Scientist: How does a small helical protein grip a surface where exposed hydrophobic side chains sit among charges and open backbone groups? That is the problem posed by this site on a bacterial DUF2190 domain-containing protein.

The target sequence is MKNFVQEGCYVEVTLPYARLSGEGVLVGTSLFGVCVVDGASGASINIHTEGVYDLTAATGAGTDAVVGAKAYWDNTNKRITPVATSNTYVGVFLAAKATADALARVRLNEMVV

The starting minibinder is SEELFLRLYRQHLEEDPGMPPSHATELVVEQFSLREAKGLPPDASLAERNARYREALPRFREMARRVLQ

Co-folded model of the target and the binder:
């Protein structure tokens, strides 16, 4: 397989805010994953902490990225961005992202930094 | 569904009381559009998913107008 998506680790967390299945979530300061199921704030659900996901991303000037650029989570707007300032490092871009792209392909870092 | 739209809309406003209602509306429109783009087959390209997302936005904006009137 040329674009292998590694099977991710699953961990159970208490959601800090409501999410739909497939959306990113930042738990505490450093634990990022992708929700397996829908959950309300306070619900206990599993998240994927590893793997490759297409996630909502920031659009507009300064939001483009090349393959291999660091990807960060903007926890205010709940989206991926290449901008590091005030955002949490979560992985790398696996496909080039144009400024108009609203989805970005990200491989999760799995590291707590 | 329109019920899910309203629930997510209210959750955004409750989680961030300073958020303008128009911003909460757009966040939910984006959540629905993302779900639509994820509905493509697993081997769909990122370009195809972005196109589906962009195509879905006006439909969910129209739904938002109906639901929030």
């Amino acid at each position: 397989m040329k674009n292998f998506v590694q099977e991710g680790c699953y961990v159970e967390v208490t959601l800090p805010y409501a999410r739909l299945s497939g959306e990113g979530v930042l738990v505490g300061t450093s634990l990022f994953g992708v929700c397996v199921v829908d959950g309300a704030s306070g619900a206990s659900i599993n998240i994927h902490t590893e793997g490759v996901y297409d996630l909502t991303a920031a659009t507009g000037a300064g939001t483009d990225a090349v393959v291999g650029a660091k990807a960060y989570w903007d926890n205010t707007n709940k989206r991926i961005t290449p901008v590091a300032t005030s955002n949490t490092y979560v992985g790398v871009f696996l496909a080039a992202k144009a400024t108009a792209d609203a989805l970005a392909r990200v491989r999760l870092n799995e590291m707590v930094v | 569904s329109e019920e899910l739209f309203l629930r997510l809309y209210r959750q955004h406003l409750e989680e961030d009381p300073g958020m303008p209602p128009s911003h909460a509306t757009e966040l939910v429109v984006e959540q629905f559009s993302l779900r639509e783009a994820k509905g493509l087959p697993p081997d769909a390209s990122l370009a195809e998913r972005n196109a589906r997302y962009r195509e879905a936005l006006p439909r969910f904006r129209e739904m938002a107008r109906r639901v929030l009137q």

Colleague: All structures and binding effects here come from computer prediction, not laboratory measurement. The binder's first helix lies against the target loop from Tyr17 to Leu20. Its second reaches the target's Glu23 and Arg79, and its third covers the target's Asp101 to Arg105.

Scientist: What happens in the first trial, with binder Leu46 to Asp and Asn50 to Leu?

Colleague: The pair brings a large predicted loss, with no reliable bound arrangement. Leu46 normally rests on the target's Leu103 and Arg105, while Asn50 hydrogen bonds to the backbone of the target's Ala102 and Leu103. Aspartate gives up hydrophobic surface and a leucine side chain cannot hydrogen bond, so either could be responsible.

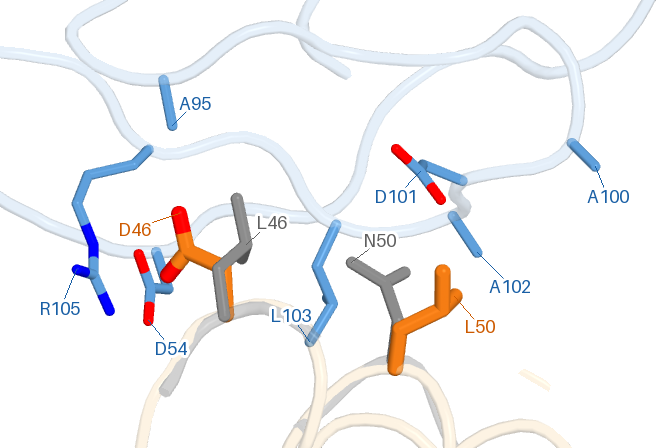
Leu46 to Asp and Asn50 to Leu, overlaid on the earlier pose near target Ala102, Leu103 and Arg105, with old side chains gray, new ones orange and target residues blue. Dashes in these pictures mark polar contacts in a single prediction; a bond that most other predictions lack is treated as absent in the text.

Scientist: And Leu4 to Ile, in the first helix?

Colleague: That is predicted to weaken binding. Leu4 only grazes the target's Leu20, so contacts say little about why the pose becomes uncertain. Isoleucine branches close to the backbone, which may suit the helix less well.

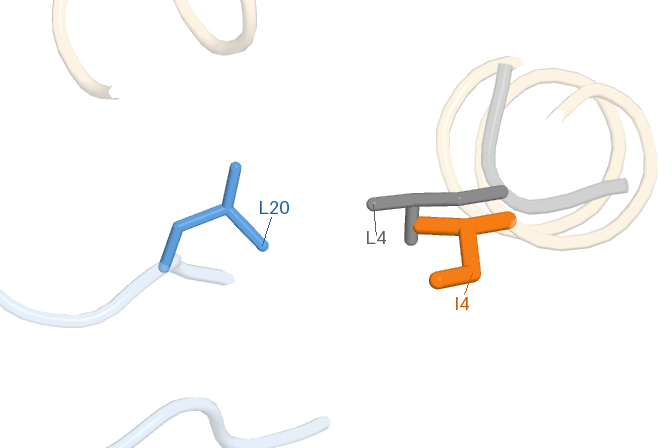
Leu4 to Ile beside target Leu20.

Scientist: What about adding a charge with Gln11 to Glu?

Colleague: Predicted binding is about the same. Both side chains lie against the target's Ala18, probably because their shapes are so alike. Elsewhere, binder Glu15 and Lys38 lose hydrogen bonds to the target backbone, while binder Arg54 gains one at Ala100.

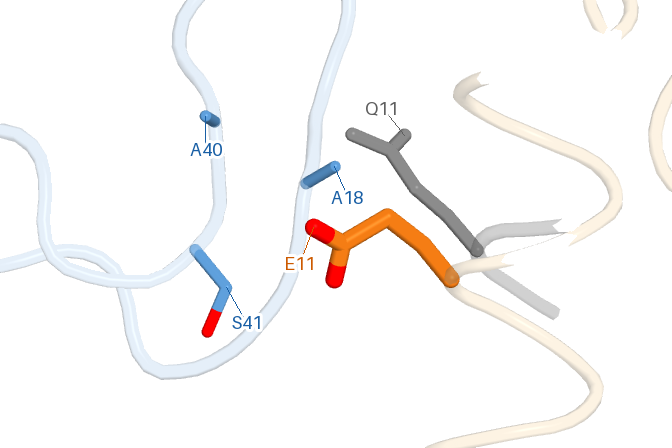
Gln11 to Glu near target Ala18, Ala40 and Ser41.

Scientist: How does Leu46 to Asp fare alone?

Colleague: It is predicted to impair binding severely, leaving no dependable pose. Aspartate might seem a partner for the target's Arg105, but it is short, covers Leu103 poorly and brings negative charge near the target's Asp54. This mutation could account for the first trial by itself, so Asn50 to Leu remains unjudged.

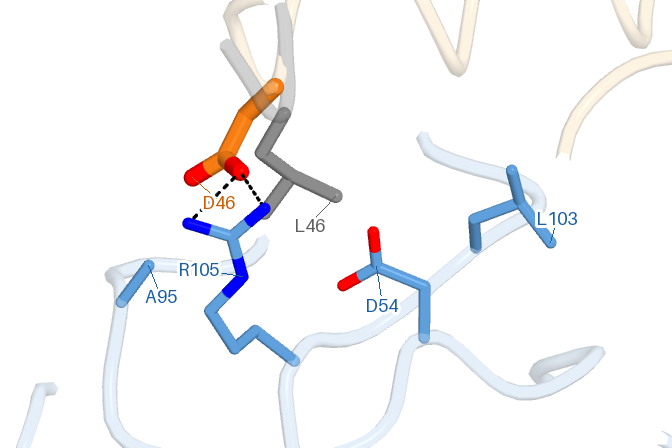
Leu46 to Asp among target Asp54, Leu103 and Arg105.

Scientist: What does a polar mutation, Leu8 to Gln, do?

Colleague: It is predicted to be harmless. Glutamine keeps the leucine's contact with the target's Leu20, presumably through its methylene groups, and binder Gln31 now touches Leu20 too. Binder Lys38 moves its backbone hydrogen bond from the target's Ser21 to Gly22.

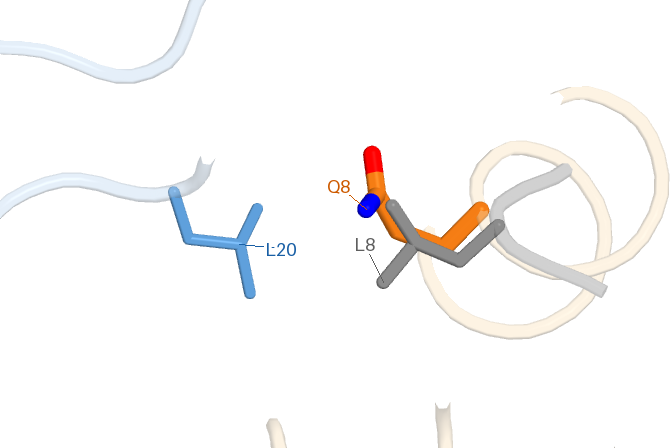
Leu8 to Gln beside target Leu20.

Scientist: Suppose Leu4 to Val comes together with Arg35 to His.

Colleague: That variant is expected to be a weaker binder, and its placement is uncertain. Both original residues only skim the target's Leu20. Valine branches early, as isoleucine does, which fits a helix penalty at position 4, but the histidine could also contribute.

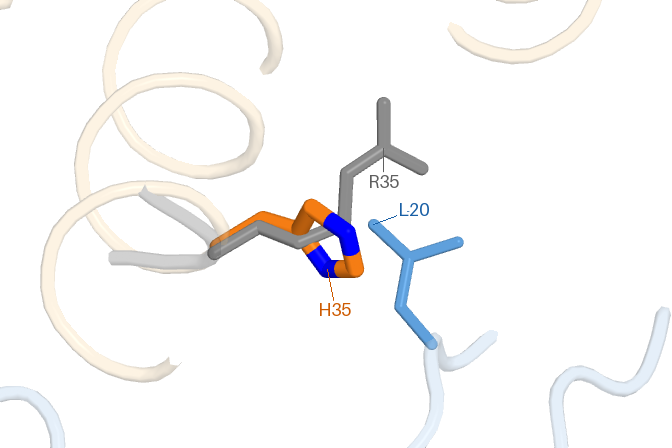
Arg35 to His, one of the paired mutations, near target Leu20.

Scientist: What comes of His23 to Tyr, in the binder's second helix?

Colleague: There is no clear predicted gain or loss. Histidine scarcely reaches the target's Asn77, whereas the longer tyrosine hydrogen bonds to it. Such a bond may do little more than replace one to water.

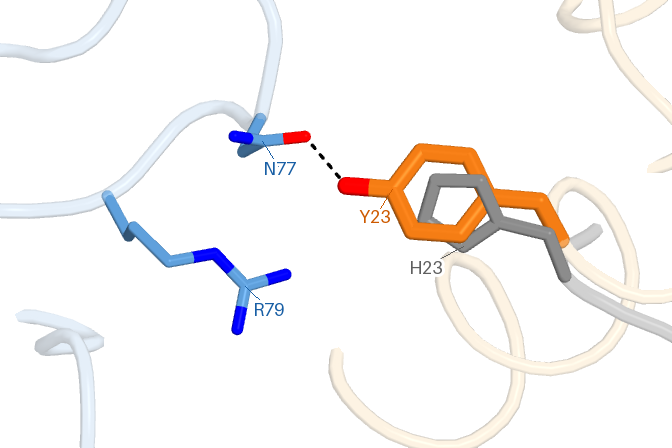
His23 to Tyr near target Asn77 and Arg79.

Scientist: And Asn50 to Phe?

Colleague: The predicted loss is large, and no convincing complex forms. Asparagine fits against the target's Asp101 and Leu103 while bonding to the backbone of Ala102 and Leu103. A phenyl ring cannot replace those hydrogen bonds and probably crowds the site.

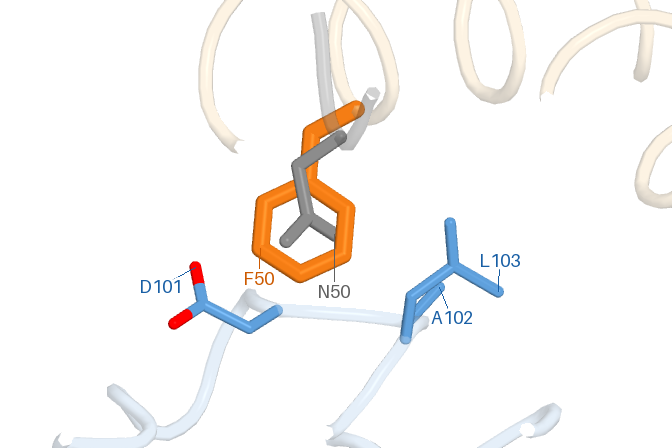
Asn50 to Phe beside target Asp101, Ala102 and Leu103.

Scientist: What if we shorten a side chain, with Leu8 to Ala?

Colleague: That is predicted to be harmful. Alanine loses the contact with the target's Leu20, and the binder shifts. Its Glu15 lets go of the target's Tyr17 and Ala18, and its Gln31 loses the hydrogen bond to the target's Glu23. Since glutamine is tolerated at position 8, reach seems more important than strict hydrophobicity.

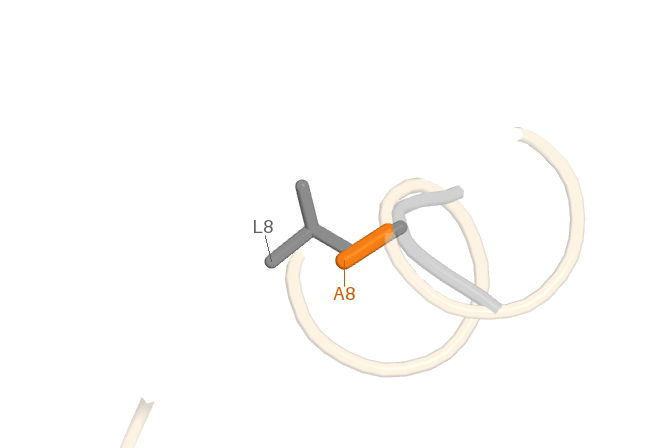
Leu8 to Ala, with the old binder overlaid on the new pose and no target residue near enough to draw.

Scientist: How about Leu8 to Met?

Colleague: Binding is predicted to hold steady. The flexible methionine retains the target's Leu20 and extends to Arg19. That again suggests a need to reach Leu20, with little reward for going further.

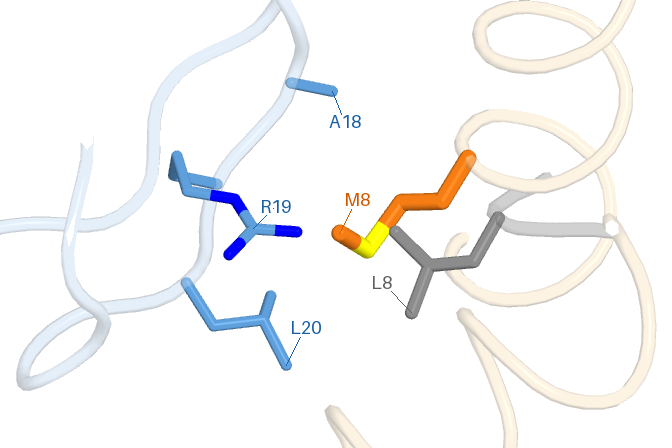
Leu8 to Met near target Ala18, Arg19 and Leu20.

Scientist: What about two aromatics, Leu8 to Phe and Asn50 to Tyr?

Colleague: Together they are predicted to weaken binding greatly. With no trustworthy pose, neither the Leu20 contact nor the asparagine's backbone bonds can be counted on. I suspect the tyrosine, given what a ring does at position 50 alone, but this trial cannot separate the two.

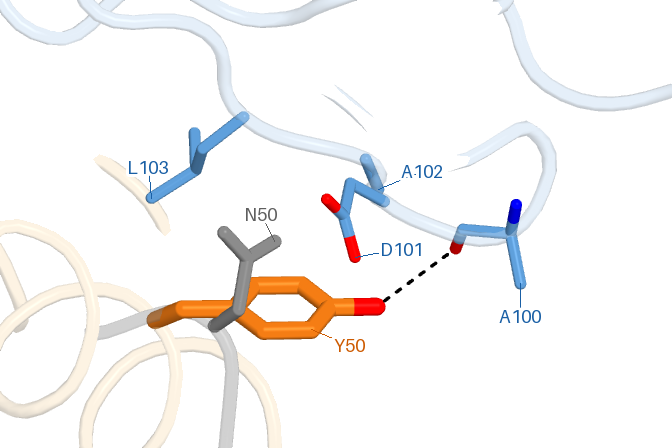
Asn50 to Tyr, one of the paired mutations, beside target Asp101, Ala102 and Leu103.

Scientist: And a ring one turn away, Leu46 to Phe?

Colleague: Predicted binding hardly changes. Phenylalanine keeps the target's Leu103 and Arg105 and spreads onto Ala95 and Ala104, while binder Leu34 moves from Leu103 to the target's Glu23. Position 46 seems to want hydrophobic cover without needing extra bulk. The starting sequence is still the working design.

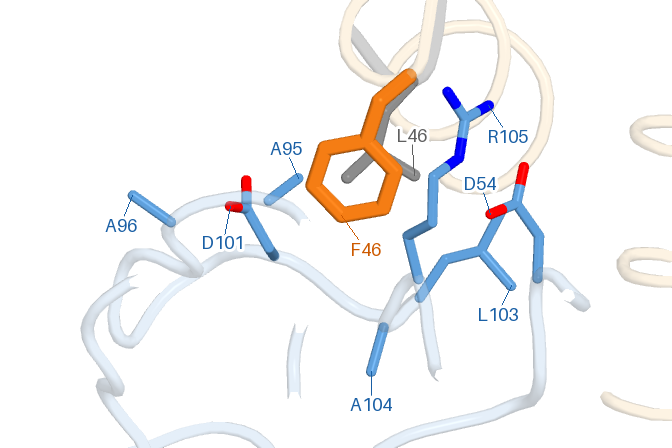
Leu46 to Phe among target Ala95, Leu103, Ala104 and Arg105.

Scientist: What does removing a charge do, with Glu15 to Gln?

Colleague: It is predicted to strengthen binding greatly, and it becomes the working design. Glutamate touches the target's Tyr17 and hydrogen bonds to the backbone of Ala18. Glutamine keeps Tyr17, but rests on Pro16 and bonds to its backbone instead. An amide can donate to a backbone carbonyl, which a carboxylate cannot, and it costs less to remove from water.

The second helix also settles in, with binder His23 bonding to the backbone of the target's Thr76 and binder Leu27 meeting Asn77, although binder Leu34 leaves Leu103. The benefit may therefore be spread across the interface.

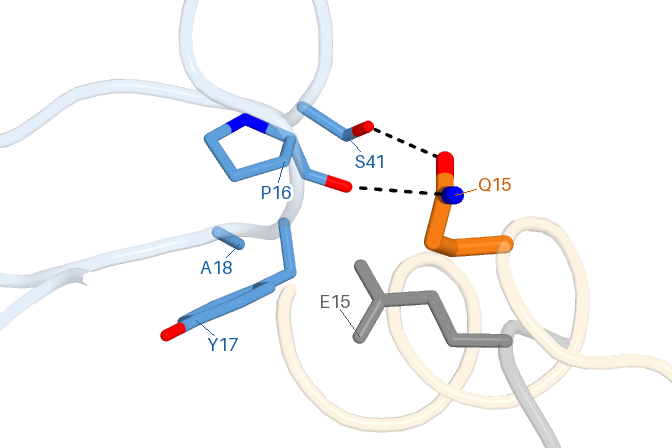
Glu15 to Gln beside target Pro16, Tyr17 and Ala18.

Scientist: On that background, what about reversing a charge with Arg49 to Glu?

Colleague: That is predicted to improve binding, and it is carried forward. Arginine sits near the target's Arg105, a like charge. Glutamate removes that repulsion but lies against the target's Asp54, another like charge, so local contacts do not fully explain the result. It may help that binder Leu34 regains Leu103, and that binder Arg35 meets the target's Leu20 and forms a salt bridge with its Asp38.

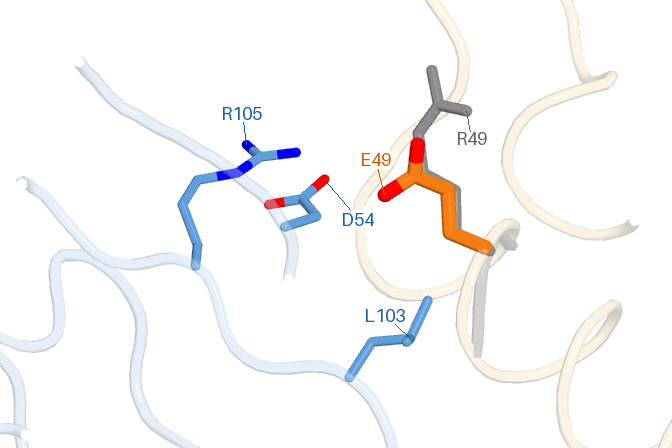
Arg49 to Glu near target Asp54, Leu103 and Arg105.

Scientist: How does His12 to Arg turn out?

Colleague: It is expected to be a far weaker binder, without a credible pose. His12 only brushes the target's Ala18 and Arg19. Arginine would bring a long, positive side chain toward the target's Arg19 and Lys78, so repulsion or crowding is plausible.

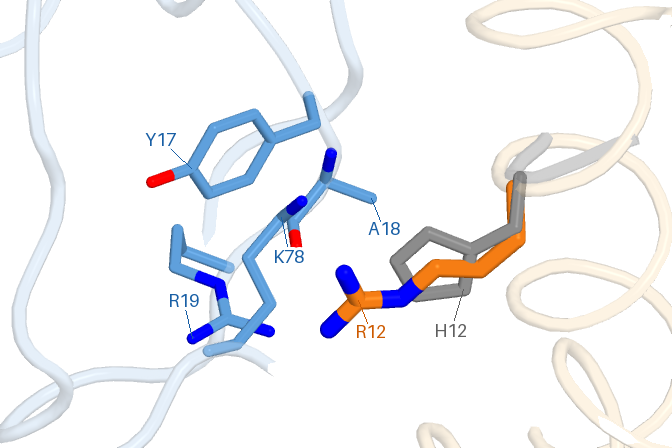
His12 to Arg, overlaid on the earlier pose near target Ala18, Arg19 and Lys78.

Scientist: And Glu30 to Asp together with Leu57 to Glu?

Colleague: The pair gives a predicted gain and joins the working design. The shorter Asp30 preserves the salt bridge to the target's Arg79 and adds contact with Thr56. Position 57 has no lasting target contact before or after. Meanwhile, binder His23 trades its hydrogen bond to the target's Asn77 for packing, and binder Leu46 slips off Leu103. A snugger salt bridge is a tempting explanation, but neither mutation is tested alone.

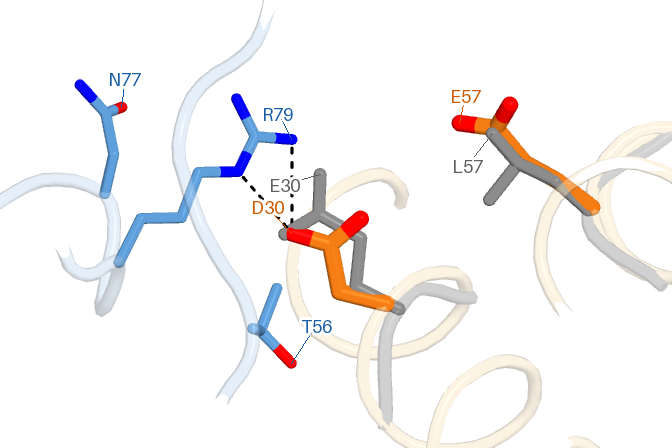
Glu30 to Asp and Leu57 to Glu, with target Thr56, Asn77 and Arg79.

Scientist: What about something small, His12 to Ser?

Colleague: Serine is predicted to impair binding, though not as severely as arginine. The histidine's light touch on the target's Ala18 and Arg19 disappears, and binder Gln15 loses a contact it has by now with the target's Ser41. With both a longer and a shorter replacement faring worse, histidine may be the size that steadies this stretch.

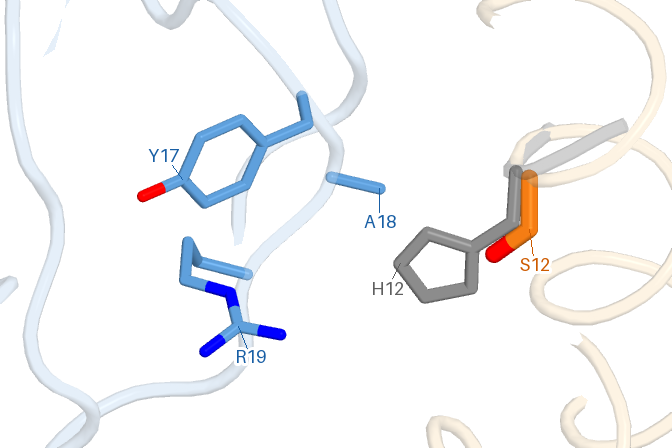
His12 to Ser near target Tyr17, Ala18 and Arg19.

Scientist: What happens with Arg35 to Phe plus Asn50 to Phe?

Colleague: They bring a heavy predicted loss and no well-defined complex. In this working design Arg35 is only just in touch with the target's Leu20, while Asn50 still bonds to the backbone of Ala102 and Leu103. Asn50 to Phe alone is similarly damaging in the starting design, so we learn little about position 35.

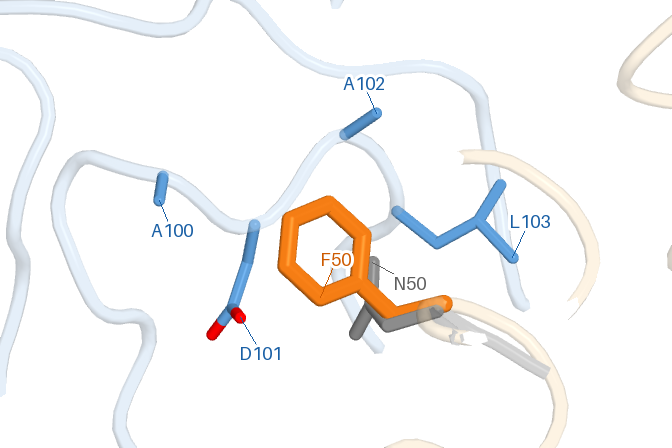
Asn50 to Phe, one of the paired mutations, overlaid on the earlier pose near target Asp101, Ala102 and Leu103.

Scientist: And Glu26 to Gln?

Colleague: It is predicted to be neutral, so the working design stands. Either side chain only approaches the target's Arg79, and binder His23 swaps packing for a hydrogen bond at Asn77. With Asp30 already paired to Arg79, the charge at position 26 seems dispensable.

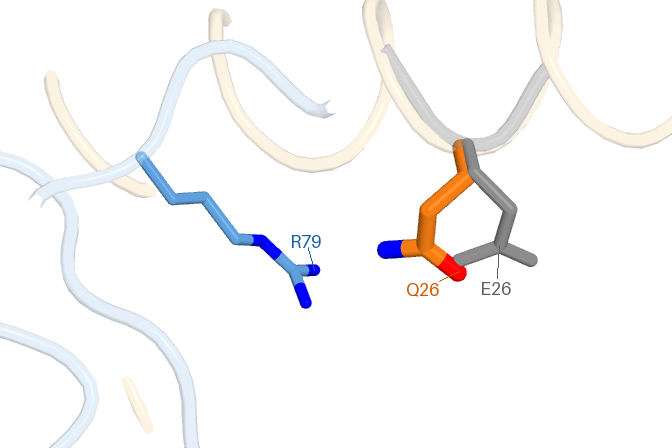
Glu26 to Gln near target Arg79.

Scientist: Which design comes out best overall?

Colleague: The one carrying Glu15 to Gln, Glu30 to Asp, Arg49 to Glu and Leu57 to Glu. It is expected to be a much stronger binder than the start, with a confidently modelled interface.

Its sequence is SEELFLRLYRQHLEQDPGMPPSHATELVVDQFSLREAKGLPPDASLAEENARYREAEPRFREMARRVLQ

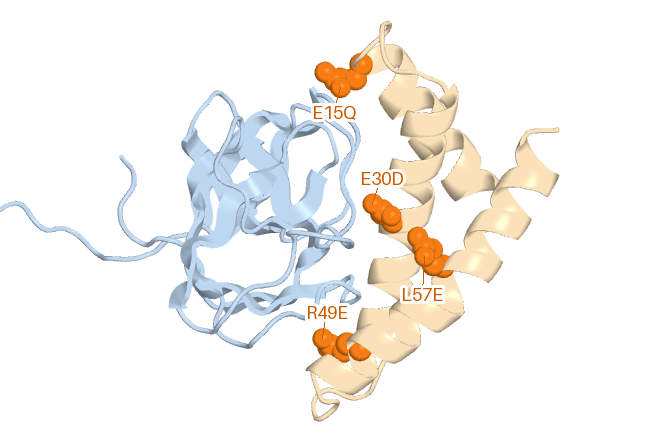
The final complex, with the target pale blue, the binder pale orange and side chains that differ from the start as orange spheres.

Scientist: So what does this target want from a binder?

Colleague: The predictions favor compact amides facing its backbone: Gln15 at the target's Pro16 and Tyr17, and Asn50 at Ala102 and Leu103. They favor a hydrophobic side chain at binder position 46, by the target's Arg105, and one at position 8 long enough to reach Leu20. An acid at position 30 pairs with the target's Arg79, and glutamate is preferred to arginine at 49, though the reason is unsettled.

In the modelled complex, binder His23 and Leu27 cover the target's Thr76 to Lys78, Gln31 bonds to the target's Glu23, Tyr53 rests on Ala102 and Leu103, and binder Arg54 pairs with Asp101. The predictions also favor keeping Leu4 and His12, light as their contacts are. They argue against a ring at 50, aspartate at 46, alanine at 8, early branching at 4, and arginine or serine at 12.